Interviewer: Which surface does this antibody Fv cover on its target, a phage tail assembly protein?

Designer: A mostly helical face, where lysines and arginines lie among hydrophobic side chains. All structures and outcomes here are model predictions, untested by experiment.

Interviewer: The target sequence is: MARYDHEKLIEGLNNLTGFDFTKAELRVRREGDVMPDITFSKRFQAEIAAIALKESAKVLMTMPISDFAEMCAEVGVFLLRGSAEKKGLHLDNNAEELPSDLESAEA

The starting design is: VH: QVQLVQSGAEVKKPGASVKVSCKASGYTFTSYAIQWVRQAPGQGLEWMGEIVVSEGLAEYTENFKDRVTMTRDTSTSTVYMELSSLRSEDTAVYYCARSTPVSFDFHSIDVWGQGTLVTVSS VL: DIQMTQSPSSLSASVGDRVTITCGASENILREVNWYQQKPGKAPKLLIYGANNLEDGVPSRFSGSGSGTDFTLTISSLQPEDFATYYCQNDLDEPLTFGQGTKVEIK

The two are predicted to dock like this:
Amino acid sequence: MARYDHEKLIEGLNNLTGFDFTKAELRVRREGDVMPDITFSKRFQAEIAAIALKESAKVLMTMPISDFAEMCAEVGVFLLRGSAEKKGLHLDNNAEELPSDLESAEA
Amino acid sequence: QVQLVQSGAEVKKPGASVKVSCKASGYTFTSYAIQWVRQAPGQGLEWMGEIVVSEGLAEYTENFKDRVTMTRDTSTSTVYMELSSLRSEDTAVYYCARSTPVSFDFHSIDVWGQGTLVTVSS
Amino acid sequence: DIQMTQSPSSLSASVGDRVTITCGASENILREVNWYQQKPGKAPKLLIYGANNLEDGVPSRFSGSGSGTDFTLTISSLQPEDFATYYCQNDLDEPLTFGQGTKVEIK
């Protein structure tokens, strides 16, 4: 599978709501994910990306591991950036261009 | 104009296999998944599985996973469902159906094929 | 697997009656339920998706409600063309199981 569409992902993420979040969380928890903060689960991040891209999560799982990890990291950064912006924090913009690298705030 | 047209009715003996075709038209074939649903006479709808057309990735329910294969041919915009080791209880109408794109929330069936009656009798 | 239980199994009603069909999920499925209509000898037809969203081209007398485990399909004023069997479907997670159906007969 080719690499995912970054612009489509960001556009899709901006259109999601809390309903998408709760649906992704419930699916992942039903499958046994016990991550205390689900926003750090790669499985959850992949579900959110699937909703945003309008793709099957199973199809996204067939990407090369580096592309899959990059996609998941972009979701993670997006969720943290939104929270940080609401609290007046500014995240490093390079994290959005290097999705396999995690911000310290995400660890 | 969106259509799913299935192959014709079939009569099979126990132990045989059947392969039902489902030809899609009027939309971008690779952008959607196809679900298969069957209905035994006088009974309700039974979900069998789904194929994601773009990659040819299929998932099946536990009841069918050992006997069913779903494939697609993107050059003819056609999905196939093959059910092997047929039994009399496999007598049913088999529907192919298009899933809506995963928009942000929903994975519903918005277009159905006309159905294919498969009769399994000795 | 998520099980969907419809009630009643069948009903008879007159043209103009308000008809209510219920569907219970064996576990929380949020708002992830679809409703279909099937007439004898025909393929099913989507009526409602996501619990309460009316599919394009479906008459406004059809409506859906509910969340969690309890869902309802309502026909506000039954018409002769509405006698059919109605199915709910779990849309949270695979297998995308159907309820057993509710047959609506017109007196």
């Amino acid at each position: 599978m080719a690499r995912y569409d970054h612009e489509k992902l960001i556009e899709g993420l901006n259109n999601l709501t809390g309903f998408d979040f709760t649906k992704a969380e419930l699916r992942v928890r039903r499958e046994g994910d016990v991550m205390p903060d689900i926003t750090f689960s790669k499985r959850f991040q992949a579900e959110i990306a699937a909703i945003a891209l309008k793709e099957s999560a199973k199809v996204l799982m067939t990407m090369p591991i580096s592309d899959f990890a990059e996609m998941c990291a972009e979701v993670g950064v997006f969720l943290l950036r939104g929270s940080a912006e609401k609290k007046g924090l500014h995240l490093d913009n390079n994290a959005e261009e290097l999705p396999s690298d995690l911000e310290s705030a995400e660890a | 104009q969106v259509q799913l047209v299935q192959s014709g009715a079939e009569v099979k003996k126990p132990g045989a296999s059947v392969k039902v075709s489902c030809k899609a038209s009027g939309y971008t074939f690779t952008s959607y998944a196809i679900q298969w649903v069957r209905q035994a006479p006088g009974q309700g709808l039974e979900w069998m599985g789904e194929i994601v057309v773009s990659e040819g990735l299929a998932e099946y329910t536990e009841n069918f996973k050992d006997r069913v294969t779903m494939t697609r041919d993107t050059s003819t915009s056609t999905v196939y469902m093959e059910l092997s080791s047929l039994r009399s209880e496999d007598t049913a109408v088999y529907y192919c159906a298009r899933s809506t794109p995963v928009s942000f929330d929903f994975h519903s069936i918005d277009v159905w094929g006309q159905g294919t009656l498969v009769t399994v009798s000795s | 697997d998520i099980q969907m239980t419809q009630s009643p199994s069948s009903l008879s009603a007159s043209v103009g009656d308000r008809v209510t069909i219920t569907c219970g999920a064996s576990e929380n499925i949020l708002r992830e339920v679809n409703w279909y209509q099937q007439k004898p000898g025909k393929a099913p037809k989507l009526l409602i998706y996501g619990a309460n969203n009316l599919e394009d081209g479906v008459p406004s007398r059809f409506s859906g409600s509910g969340s969690g485990t309890d869902f309802t399909l309502t026909i506000s004023s039954l018409q002769p063309e509405d006698f059919a069997t109605y199915y709910c479907q779990n849309d949270l997670d695979e297998p995308l199981t159907f309820g057993q159906g509710t047959k609506v007969e017109i007196k």

How do we tell the residues apart?

Designer: HC and LC mark the binder's heavy and light chains, each numbered sequentially. Residues without a chain label are the target's.

Interviewer: What happens with HC V102D, HC D105L and LC L30H?

Designer: Together they are predicted to weaken binding. LC L30 rests against T22, K23 and L26, whereas histidine keeps only T22. HC D105L removes a negative charge near D20 and reaches F19, but gives up a backbone hydrogen bond to K23. HC position 102 stays peripheral. The losses around K23 may outweigh the gains.

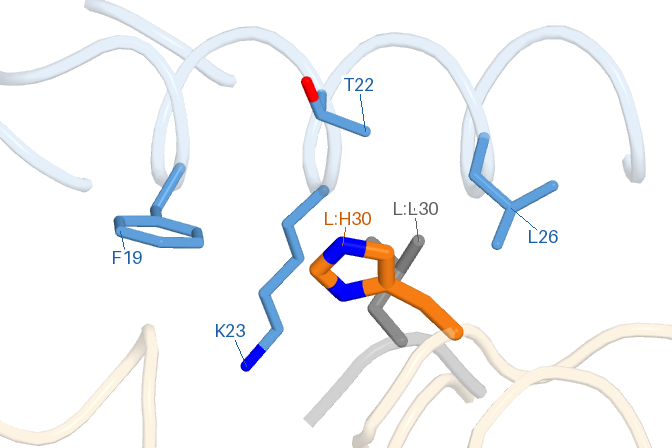
LC L30H beside F19, T22, K23 and L26, with the old side chain gray, the new one orange and target residues blue. The close-ups each come from a single predicted structure, whose polar contacts are dashed; a bond that most other predictions lack is treated as absent in the text.

Interviewer: How about HC F104Y with LC E32Y?

Designer: Predicted binding weakens sharply. HC F104 originally lies against D20, and LC E32 forms a salt bridge with K23, which tyrosine cannot. The variant has no reliable placement on the target, so its new contacts are unknown.

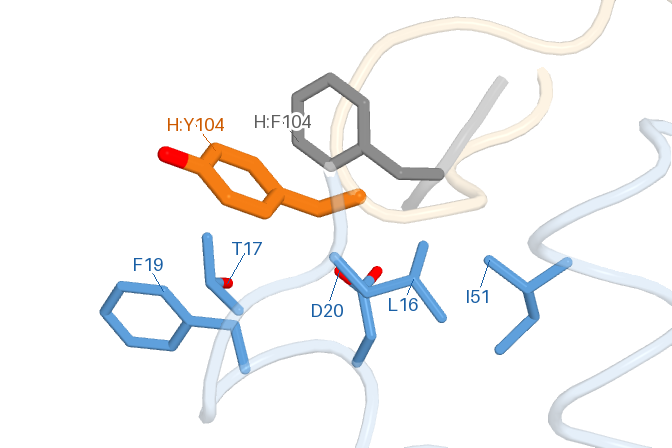
HC F104Y overlaid on the earlier pose, near F19, D20 and I51.

Interviewer: And HC E59Y with LC L30Y?

Designer: This pair is also predicted to weaken binding greatly, leaving the pose uncertain. It removes the HC E59 salt bridge to K58 and puts a large ring where leucine fits against the T22 to L26 stretch of helix. Either could be responsible.

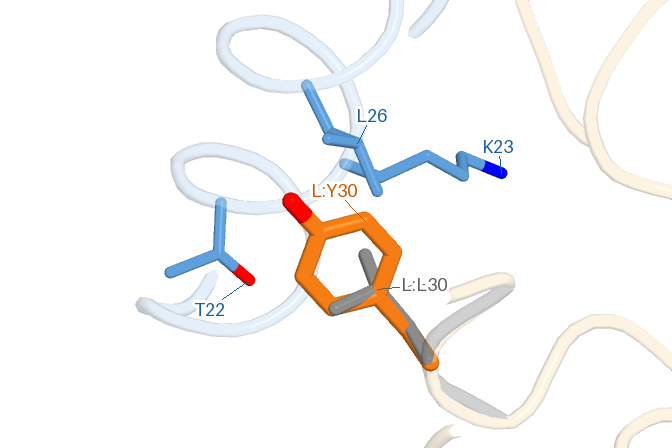
LC L30Y overlaid on the earlier pose, beside T22, K23 and L26.

Interviewer: What do LC E32G and LC L92V do?

Designer: They bring a large predicted weakening, without a dependable pose. Glycine gives up the K23 salt bridge. LC L92 contacts L26 and R27 and makes a backbone hydrogen bond to R27, and the shorter valine may not fill that space.

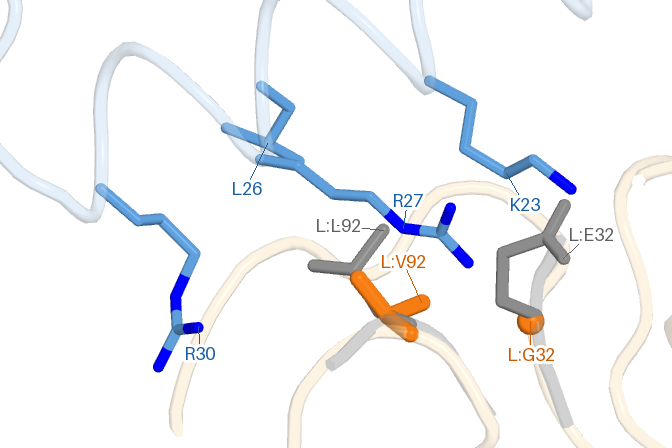
LC L92V and LC E32G overlaid on the earlier pose, near K23, L26 and R27.

Interviewer: Suppose we combine HC E55V and LC L92H?

Designer: Binding is predicted to be much weaker. Valine seems chemically reasonable beside V59, which HC E55 touches, while histidine brings a polar ring to the hydrophobic L26. With no trustworthy pose, suspecting the histidine is only an inference.

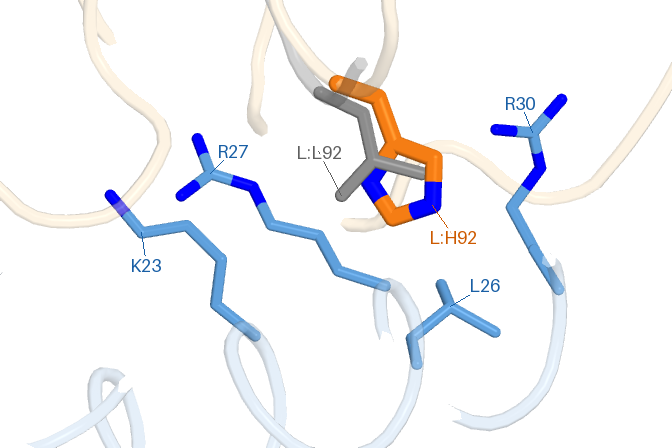
LC L92H overlaid on the earlier pose, beside L26, R27 and R30.

Interviewer: What about LC L92H with HC V52P and HC S103G?

Designer: Again, predicted binding weakens steeply and the placement is unresolved. HC V52 normally meets S56 and V59, while HC S103 only grazes I51 and K54. Proline and glycine could alter those loops, though the recurring histidine remains a suspect.

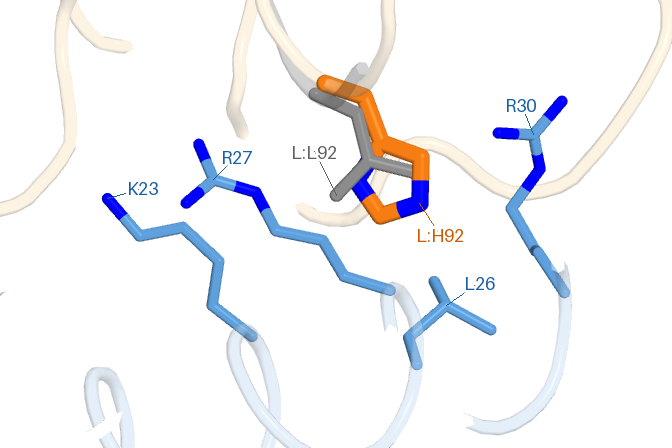
LC L92H overlaid on the earlier pose, near K23, L26 and R27.

Interviewer: How does HC L57F with LC L30K fare?

Designer: It is predicted to weaken binding severely, with no settled pose. HC L57 sits against K58 and V59, where phenylalanine needs more room. Lysine at LC position 30 would bring positive charge close to K23, a plausible source of repulsion.

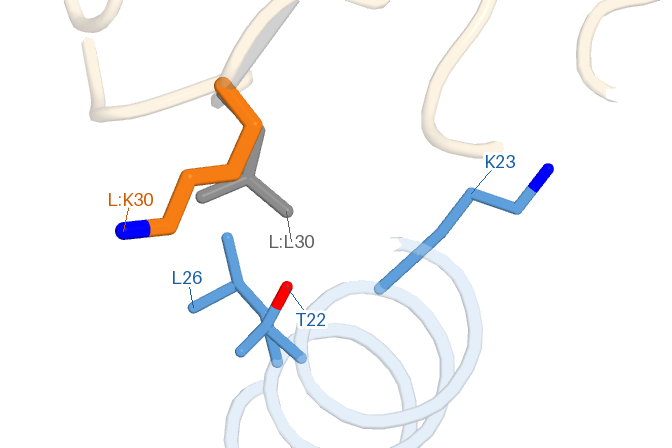
LC L30K overlaid on the earlier pose, beside T22, K23 and L26.

Interviewer: What follows from HC F104L, LC L30I and LC D93Y?

Designer: Weaker predicted binding. Isoleucine retains the leucine's contacts and adds F19, and HC L104 keeps D20 while gaining a backbone hydrogen bond to K23. LC Y93 spreads across L26, R27 and R30, but the aspartate's salt bridge to R30 disappears, as does LC I2's contact there. Extra packing may not repay the lost charge pair.

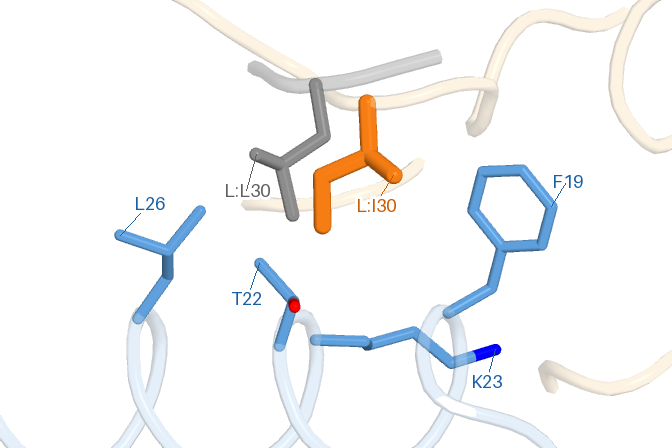
LC L30I among F19, T22, K23 and L26.

Interviewer: And HC V52F, HC L57F and LC D93T?

Designer: The prediction is far weaker binding, and the pose is unreliable. Neighboring phenylalanines might crowd each other around V59, and threonine cannot maintain the salt bridge with R30.

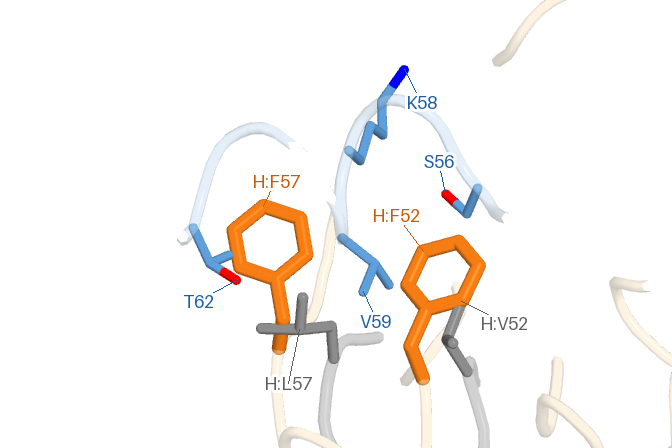
HC V52F and HC L57F near S56, K58, V59 and T62.

Interviewer: What about HC E55N, HC S103T and LC L92W?

Designer: They are predicted to weaken binding substantially, with no credible placement. The heavy chain substitutions are modest, beside V59 and at the fringe near I51. Tryptophan may be too bulky for the leucine's place against L26 and R27. None of the variants so far displaces the starting design.

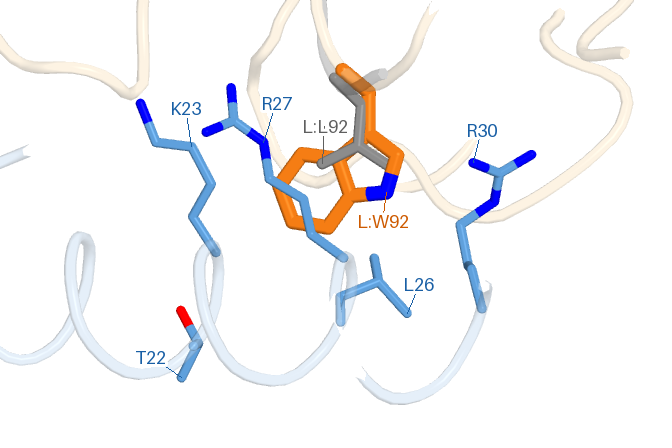
LC L92W overlaid on the earlier pose, near K23, L26 and R27.

Interviewer: How do HC V52F, HC E55V and HC F104Y behave together?

Designer: They are predicted to strengthen binding, making this the best design so far. HC F52 keeps S56 and V59 and adds K58, while HC V55 offers V59 a hydrophobic partner. HC Y104 retains D20, reaches I51 and makes a backbone hydrogen bond to K23. Better packing probably helps, but no substitution earns individual credit. Each also appears in an earlier, weaker variant, so context matters.

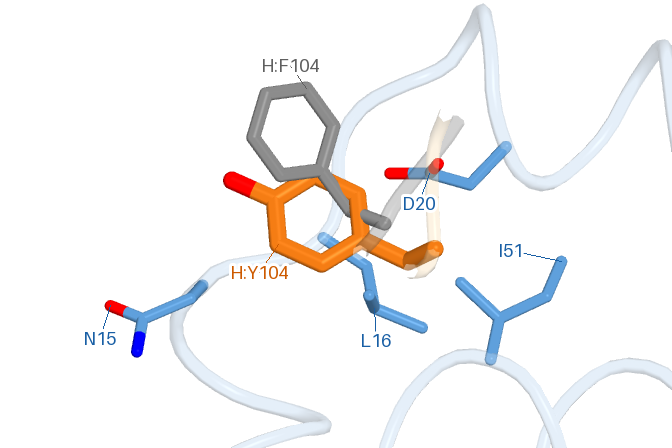
HC F104Y near N15, L16, D20 and I51.

Interviewer: On that design, what do HC Y104E, LC L92N and LC E94L do?

Designer: Predicted binding becomes much weaker, and the pose is in doubt. Glutamate could repel D20, asparagine removes hydrophobic surface beside L26, and LC E94L eliminates a salt bridge to K58.

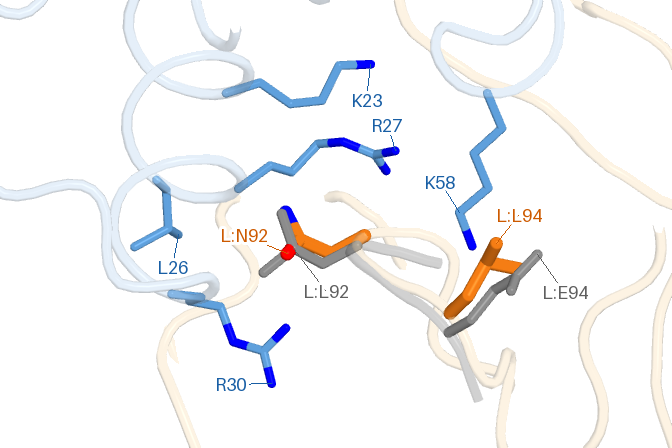
LC L92N and LC E94L overlaid on the earlier pose, near L26, R27 and K58.

Interviewer: And HC G56D, HC Y104S and LC R31L?

Designer: Predicted binding is essentially unchanged, so these are not kept. HC position 56 makes no lasting contact either way, and LC L31 touches F19 as arginine does. Serine loses the tyrosine's contacts and merely brushes K54. The contacts don't explain why that costs so little.

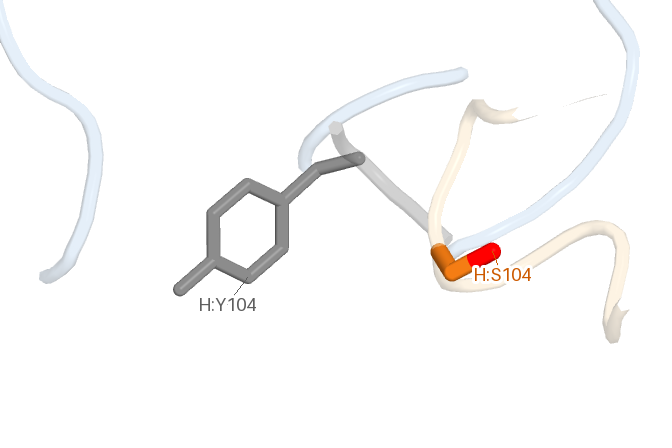
HC Y104S with the old binder overlaid on the new pose and no target residue near enough to draw.

Interviewer: What happens with HC V53P, HC P101R and LC E32Y?

Designer: This combination is predicted to strengthen binding and becomes the best design so far. Where HC P101 has no stable contact, arginine lies along K54 and hydrogen bonds to the E55 backbone, a plausible gain. HC position 53 stays off the target, and LC Y32 still touches K23 without the salt bridge. HC Y104 shifts from D20 toward G12, N15 and A52, while HC F52 loses K58.

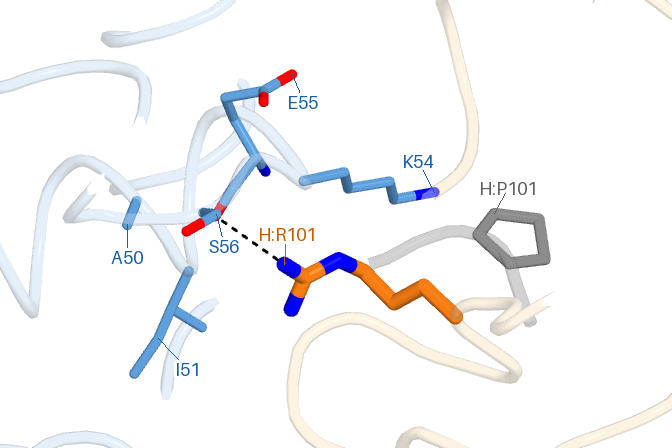
HC P101R beside I51, K54, E55 and S56.

Interviewer: From there, what about HC R101S, LC L30Y and LC D93V?

Designer: A large weakening is predicted, with no dependable pose. Serine is probably too short to reach the E55 backbone, and tyrosine may crowd the helix at K23. Valine removes the salt bridges LC D93 now makes with R27 and R30.

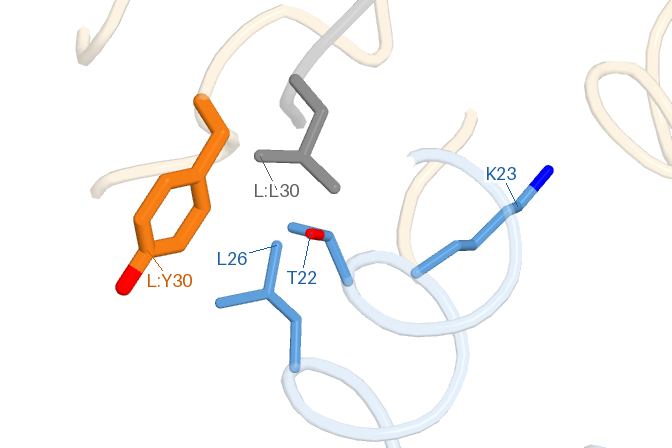
LC L30Y beside T22, K23 and L26.

Interviewer: How about HC Y32H, HC R101P and HC D105H?

Designer: These are predicted to weaken binding greatly. Proline still touches K54 but cannot donate the hydrogen bond to E55, and LC D93 loses its packing against R30. HC position 32 remains out of contact. HC H105 trades the backbone bond to K23 for a hydrogen bond with D20, so a locally sensible change can accompany a poor result.

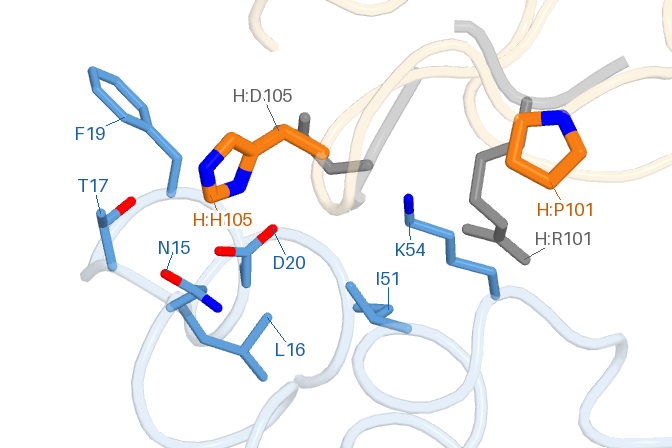
HC D105H and HC R101P near D20, I51 and K54.

Interviewer: And HC D105H with HC H107D?

Designer: The pair is predicted to strengthen binding and is carried forward. Histidine again replaces a like charge near D20 with a hydrogen bond and close contact. HC D107 forms a salt bridge with K23, which HC H107 hardly reaches. The loop's negative charge thus moves from beside an acid to beside a base, a likely benefit. HC R101 also gains a hydrogen bond to the I51 backbone, although HC Y104 loses I51.

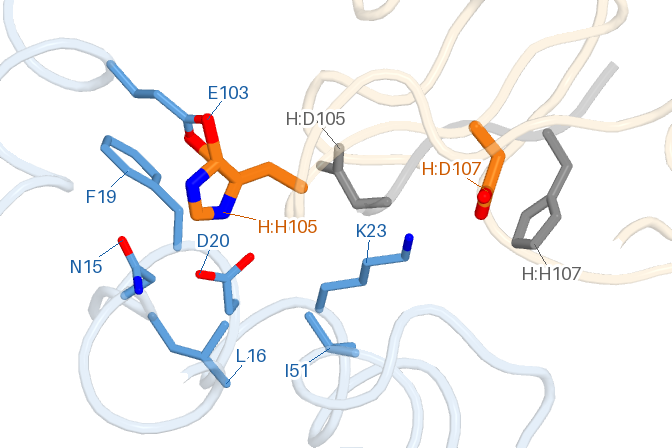
HC D105H and HC H107D near F19, D20 and K23.

Interviewer: Which design is best overall?

Designer: That one, with far stronger predicted binding than the start and a confidently modelled interface. It carries HC V52F, V53P, E55V, P101R, F104Y, D105H and H107D, plus LC E32Y.

Its sequence is: VH: QVQLVQSGAEVKKPGASVKVSCKASGYTFTSYAIQWVRQAPGQGLEWMGEIFPSVGLAEYTENFKDRVTMTRDTSTSTVYMELSSLRSEDTAVYYCARSTRVSYHFDSIDVWGQGTLVTVSS VL: DIQMTQSPSSLSASVGDRVTITCGASENILRYVNWYQQKPGKAPKLLIYGANNLEDGVPSRFSGSGSGTDFTLTISSLQPEDFATYYCQNDLDEPLTFGQGTKVEIK

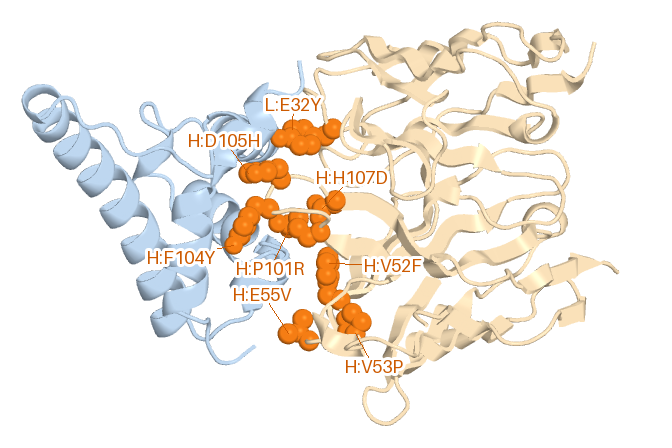
The whole final complex, with the target pale blue, the binder pale orange and side chains that differ from the start as orange spheres.

Interviewer: So what does this target want from a binder?

Designer: The predictions favor acids facing its basic residues: HC D107 at K23, and LC E27, D93 and E94 around R27, R30 and K58. They favor a hydrogen-bonding partner for D20, as HC H105 provides, and a long donor like HC R101 for the I51 and E55 backbone.

Hydrophobic HC F52 and V55 suit V59, with HC L57 and E59 against K58. HC Y104 covers the patch around N15 and A52, although serine is tolerated in one combination. Leucines at LC positions 30 and 92 suit the helix around L26, and every variant replacing either has weaker predicted binding.

The predictions argue against acids near D20, positive charge near K23, and giving up LC D93 or HC R101. Since the substitutions all come in groups, these preferences are inferences rather than isolated effects.